Substitutions in a nanobody against a Rickettsiales protein

The target, a DNA alkylation repair enzyme-like protein, or possibly one domain of it: MDMEDLSRLITSEFNEEKFLVLAILIMQYQTAQDKEFLYNFYLNSIKHVNNWNLVDASAHHIIGAYLWDKEKDYLFTLTKSEILWERRIAIVVTWYFIKNNTLNTTFEIAKLLLNDKHDLMYKAVGWMLREAGKKDAKQ

The starting nanobody: QVQLQESGGGLVQPGGSLRLSCAASGFTFSIVSMRWYRQAPGEEREFVAFIIDDGGVTNYADSVKGRFTISRDNGKNTLYLQMNSLKPEDTAVYFCVAVGPAGRKSWGQGTQVTVSS

The two are predicted to dock like this:
Amino acid sequence: MDMEDLSRLITSEFNEEKFLVLAILIMQYQTAQDKEFLYNFYLNSIKHVNNWNLVDASAHHIIGAYLWDKEKDYLFTLTKSEILWERRIAIVVTWYFIKNNTLNTTFEIAKLLLNDKHDLMYKAVGWMLREAGKKDAKQ
Amino acid sequence: QVQLQESGGGLVQPGGSLRLSCAASGFTFSIVSMRWYRQAPGEEREFVAFIIDDGGVTNYADSVKGRFTISRDNGKNTLYLQMNSLKPEDTAVYFCVAVGPAGRKSWGQGTQVTVSS
């Protein structure tokens, strides 16, 4: 399945087809020479990543892995989005950093999201703070 | 082509103030995070402040917190740094930096700030 096919399929009304696209993208990302191209594909498709399971399965694998060694300004931009899933992406992305023993970004992003009253945001922020707490205790 | 032009630098006494400006062109300014960096002679470039695309989040280096204010005017494609209570340690070339969603930095040419009696 080429990138043109992925671009069409990510717009599907069926969550399962979107999930398939993201799974393929994650697999391609792991071996790609041009990781920035795949990162930009994810960003250009972000409006279609519109359910908690799509976010949680993909965001840290693409955005987290890509921004790991780069400036993370974009995550702070996402915390202000009117779109729930973009705010969820901002915090769930930091799961990649936690797994790599970097906790500060989780705390900074969580602080910006403390007043977000949406249940799915409360759960995502709580989840990431718990993961960061587990890593910090082992250190 | 991303273009960033700093201005407003100069010589100022300790305790004084300066306002730096950065005129941006060649990209959509309103969707880009902006930063100030500075570099003193013989030192590496140092982060000073950042501001996200709509201005809703700012952050500062500890050494300038409370004295410097970053702001932006997206209608004029301009980034600002208000520098108050200036100290000799603030002497540096100040750089305007644009940071895209992919984390790529684009640098201005810099403007000299000198704090001296």

The site spans target helices carrying E36, Y39, L43, Y66, L67, D73, Y74, F76, T77, K80 and L112, plus loop residues K70 and E71. Numbering runs sequentially along each chain, with no antibody scheme. Every structure and binding effect here is a computed prediction, not a measurement.

Substitutions are always in the binder. Each is made in the working design, meaning the best so far.

1. Problem: I52 in CDR2 rests on target F76 and T77, while P101 in CDR3 touches Y74 and hydrogen-bonds to Y39 through its backbone. Does I52→T/P101→L strengthen the hold? Solution: No, predicted binding gets much weaker, with no reliable pose. This design cannot separate the two effects, and both are dropped.

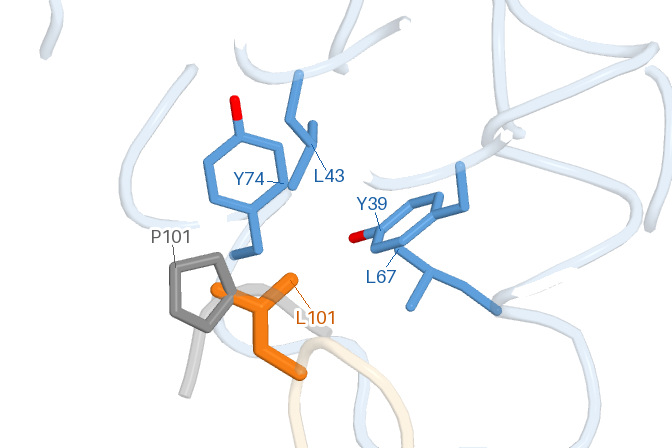
P101→L by target Y39, L43, L67 and Y74, with the old side chain gray, the new orange and the target blue. Dashes in these pictures mark polar contacts in a single prediction; the text follows the consensus of the predictions, so the two can differ.

2. Problem: R104 in CDR3 forms a salt bridge with target E36. Does the R104→Y variant bind more or less avidly? Solution: Less avidly, the prediction says, and its placement is uncertain. Losing the positive charge may be why. Arginine stays.

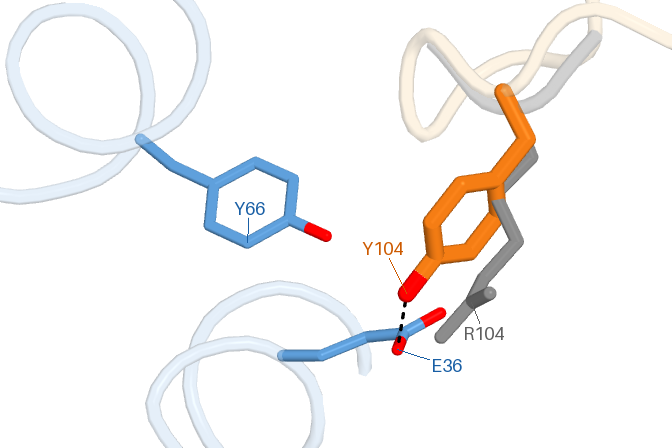
R104→Y by target E36 and Y66.

3. Problem: G103 in CDR3 grazes target E71. After G103→V, how well does the nanobody bind? Solution: Probably far less well, and no convincing pose emerges. A branched side chain may not fit here, so glycine remains.

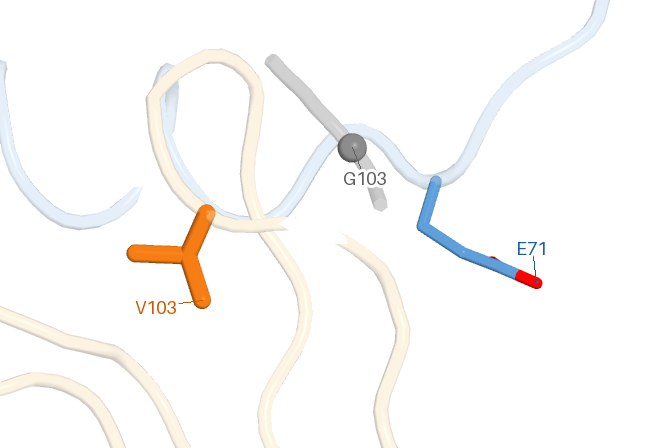
G103→V, overlaid on the earlier pose, by target E71.

4. Problem: D53 in CDR2 only brushes target T77. Should D53→L go into affinity maturation? Solution: Yes, it boosts predicted binding and joins the working design. Leucine lies against T77 and K80, perhaps suiting their nonpolar parts better than a short acid does. Binder V99 also gains contact with E71, while binder F50 loses F76.

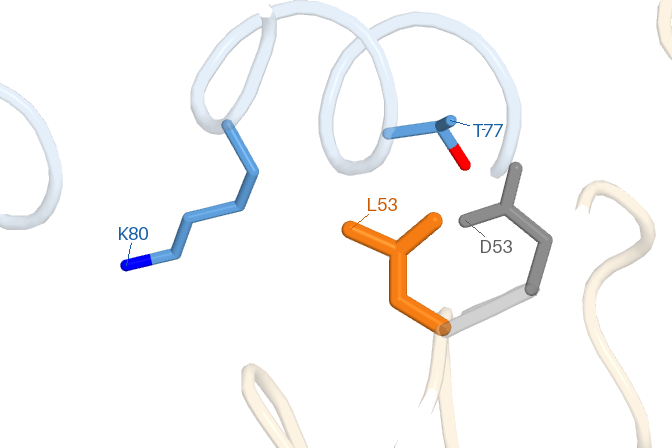
D53→L by target T77 and K80.

5. Problem: I52 now sits against target D73, F76 and T77. Does I52→T alone tighten the grip? Solution: No, modelled binding weakens sharply and the pose becomes unreliable. Smaller, more polar threonine likely covers F76 poorly, which could also account for design 1. Isoleucine stays.

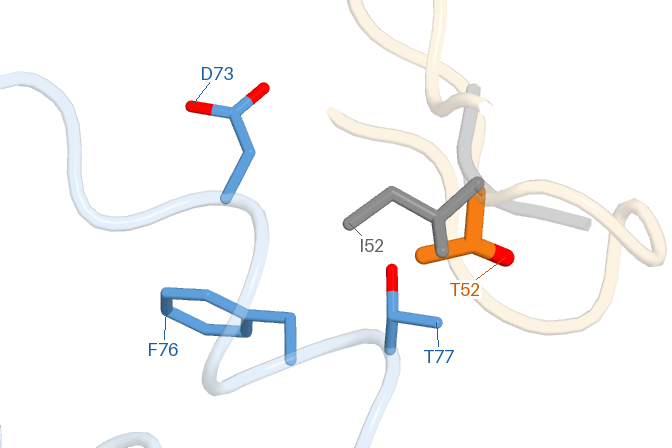
I52→T, overlaid on the earlier pose, by target D73, F76 and T77.

6. Problem: G103 lightly touches target L67, K70 and E71. Is the G103→D variant more or less avid? Solution: Far less avid in the prediction, with no settled pose, so it is discarded. Charge repulsion from E71 may contribute, but neutral valine also fares badly, suggesting limited room or a need for glycine's flexible backbone.

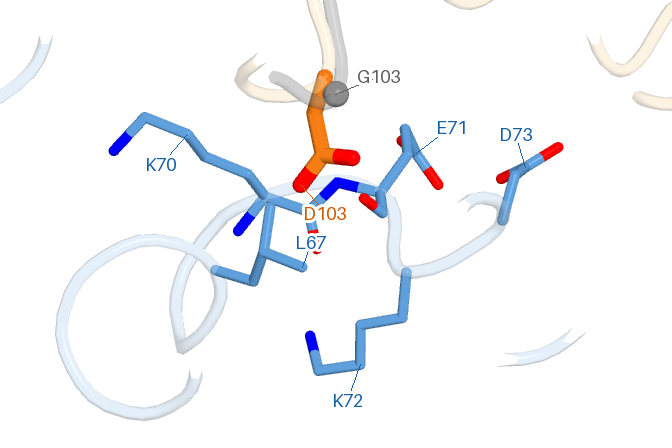
G103→D, overlaid on the earlier pose, by target L67 and K70 through D73.

7. Problem: P101 contacts target Y39 and Y74, and its neighbor A102 leans on Y66. How well does the nanobody bind after P101→I/A102→G? Solution: Probably better, and both are carried forward. I101 keeps the Y39 hydrogen bond and Y74 contact and adds L43. G102 only skims the surface, but binder G103 gains a backbone-to-backbone hydrogen bond with E71. Extra hydrophobic contact and a freer loop may both help, though neither substitution can take the credit alone.

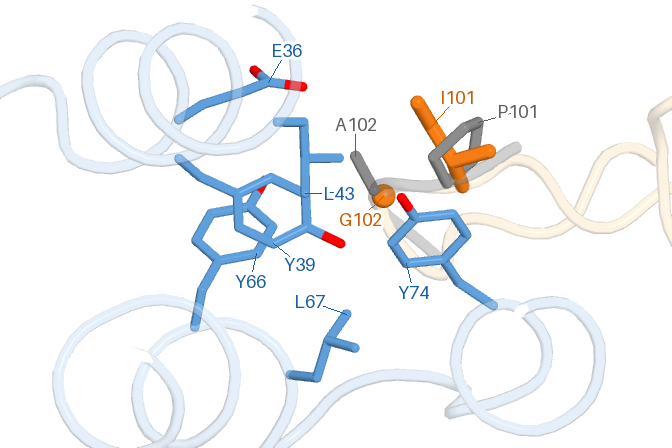
P101→I/A102→G by target E36, Y39, L43, Y66, L67 and Y74.

8. Problem: G56 in CDR2 makes glancing contact with target K80. Does G56→S belong in the maturation round? Solution: No, it badly undermines predicted binding, leaving no trustworthy pose. So faint a contact hardly explains this; the loop may need a turn that glycine makes easily.

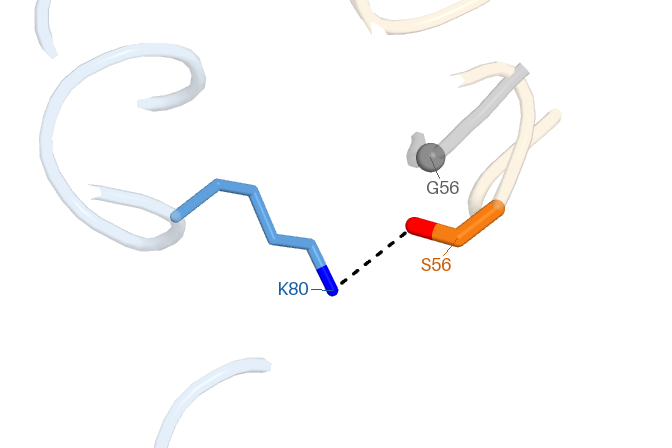
G56→S by target K80.

9. Problem: R35, in the CDR1 region, lies against target E71 and forms salt bridges with it and D73. Does R35→Y strengthen binding? Solution: No, computed binding falls steeply, without a dependable pose. Neutral tyrosine presumably cannot replace a positive charge serving both acids. Arginine is retained.

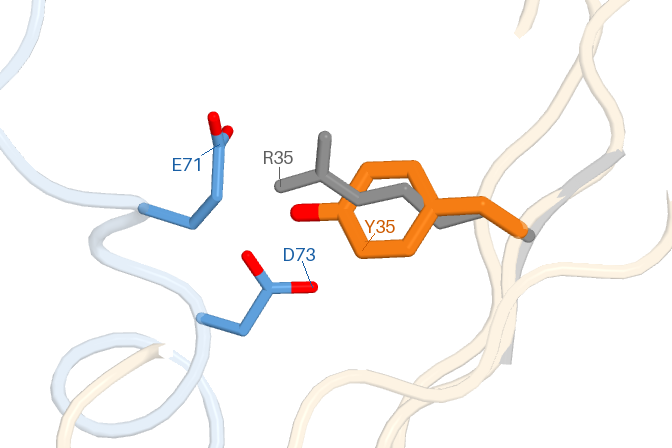
R35→Y, overlaid on the earlier pose, by target E71 and D73.

10. Problem: G100 in CDR3 has no lasting target contact. Does the G100→S variant bind more or less avidly? Solution: More avidly, as modelled, and it becomes the working design. Serine makes no lasting contact either, so the contacts leave this gain unexplained.

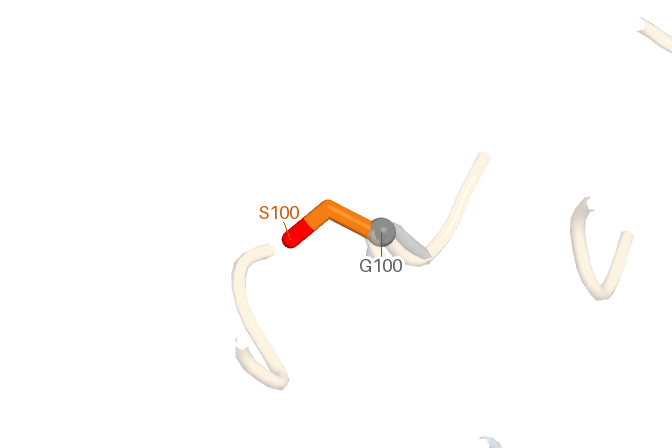
G100→S, with no target residue close enough to draw.

11. Problem: M34 in CDR1 makes no persistent contact with the target. What happens to binding after M34→S? Solution: It probably improves, and serine is kept. S34 also stays clear of the target, but binder V32 now meets D73 and Y74, and F50 regains F76. Meanwhile, I52 loses D73 and L53 loses K80. The benefit looks indirect, perhaps a resettling of the loops.

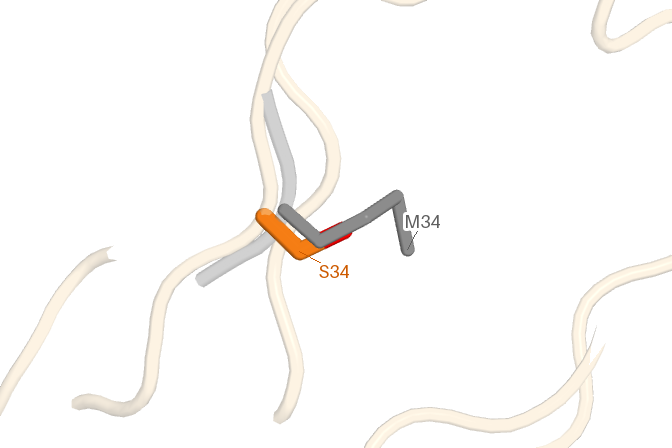
M34→S, with no target residue near enough to show.

12. Problem: G103 now hydrogen-bonds to the backbone of target E71. Should G103→E go forward? Solution: No, it severely reduces predicted binding, and no clear pose is found. As with valine and aspartate, adding a side chain may disrupt the loop's close approach.

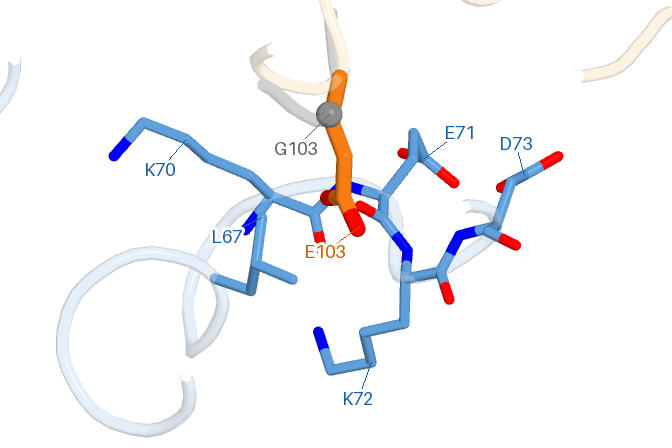
G103→E, overlaid on the earlier pose, by target L67 and K70 through D73.

13. Problem: I101 nestles against target L43 and Y74, with its backbone bonded to Y39. Does I101→G strengthen the hold? Solution: No, binding is expected to weaken, so isoleucine stays. The hydrogen bond survives, but the L43 and Y74 contacts vanish, suggesting that the side chain's packing matters.

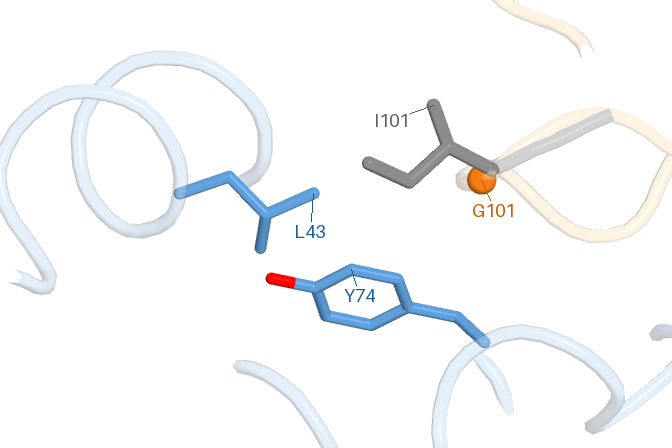
I101→G by target L43 and Y74.

14. Problem: S33 in CDR1 touches and hydrogen-bonds to target D73, while G103 bonds to E71's backbone. Is S33→G/G103→D more or less avid? Solution: Much less avid by prediction, with no credible pose, and neither is kept. G103→D alone is very damaging in design 6, so the cost of removing serine's hydroxyl remains unknown.

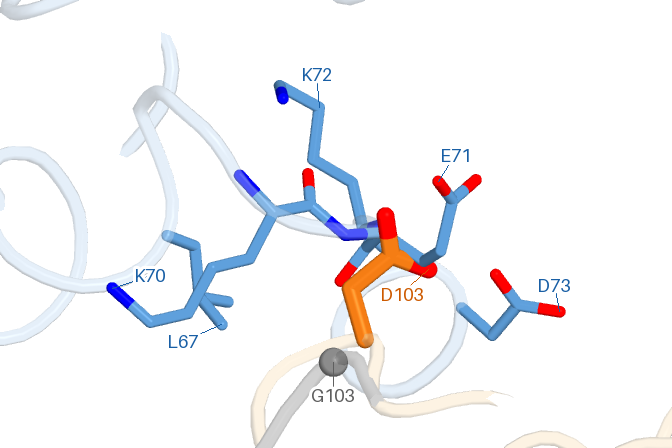
G103→D, overlaid on the earlier pose, by target L67 and K70 through D73.

15. Problem: I101 bridges target L43 and Y74 and bonds to Y39. How well does the nanobody bind after I101→T? Solution: Probably less well, and the working design stands. Threonine keeps Y39 and Y74 but misses L43, and binder F50 loses F76. As with glycine, the side chain seems too small to cover the hydrophobic patch.

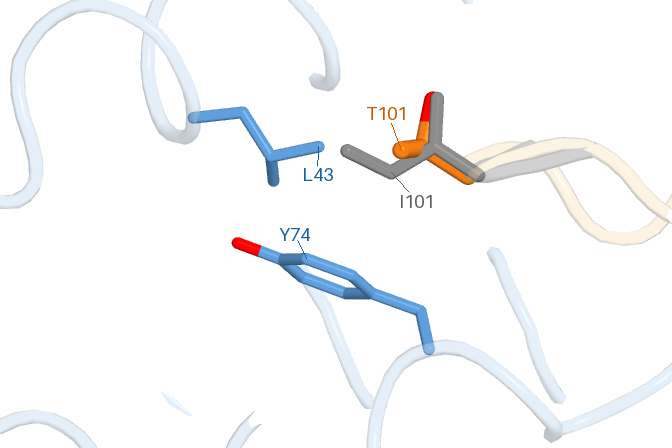
I101→T by target L43 and Y74.

The best overall is design 11, carrying M34→S/D53→L/G100→S/P101→I/A102→G. It is predicted to bind far better than the start, with a confidently modelled interface.

Its sequence: QVQLQESGGGLVQPGGSLRLSCAASGFTFSIVSSRWYRQAPGEEREFVAFIILDGGVTNYADSVKGRFTISRDNGKNTLYLQMNSLKPEDTAVYFCVAVSIGGRKSWGQGTQVTVSS

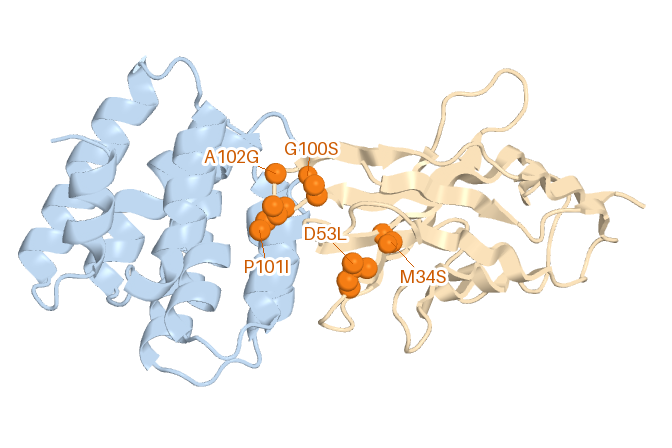
The final complex, with the target pale blue, the binder pale orange and the changed side chains as orange spheres.

What does this target want? At its acidic pair, E71 and D73, the predictions favor positive and hydrogen-bonding partners. Binder R35 pairs with both, K105 pairs with E71, and S33 hydrogen-bonds to D73, with V32 and V99 packed alongside. On either side, they favor hydrophobic groups: I101 against target L43 and Y74, F50 and I52 against F76, and V57 against K80 and L112. Backbone hydrogen bonds from I101 to Y39 and G103 to E71 complete the interface. Of these positions, only 35, 52, 101 and 103 are tested individually.

The predictions also favor leucine at binder position 53 and serine at 34 and 100, though neither serine steadily touches the target. They argue against replacing G56 or G103, trading R35 or R104 for tyrosine, and putting smaller or more polar residues in place of I52 or I101.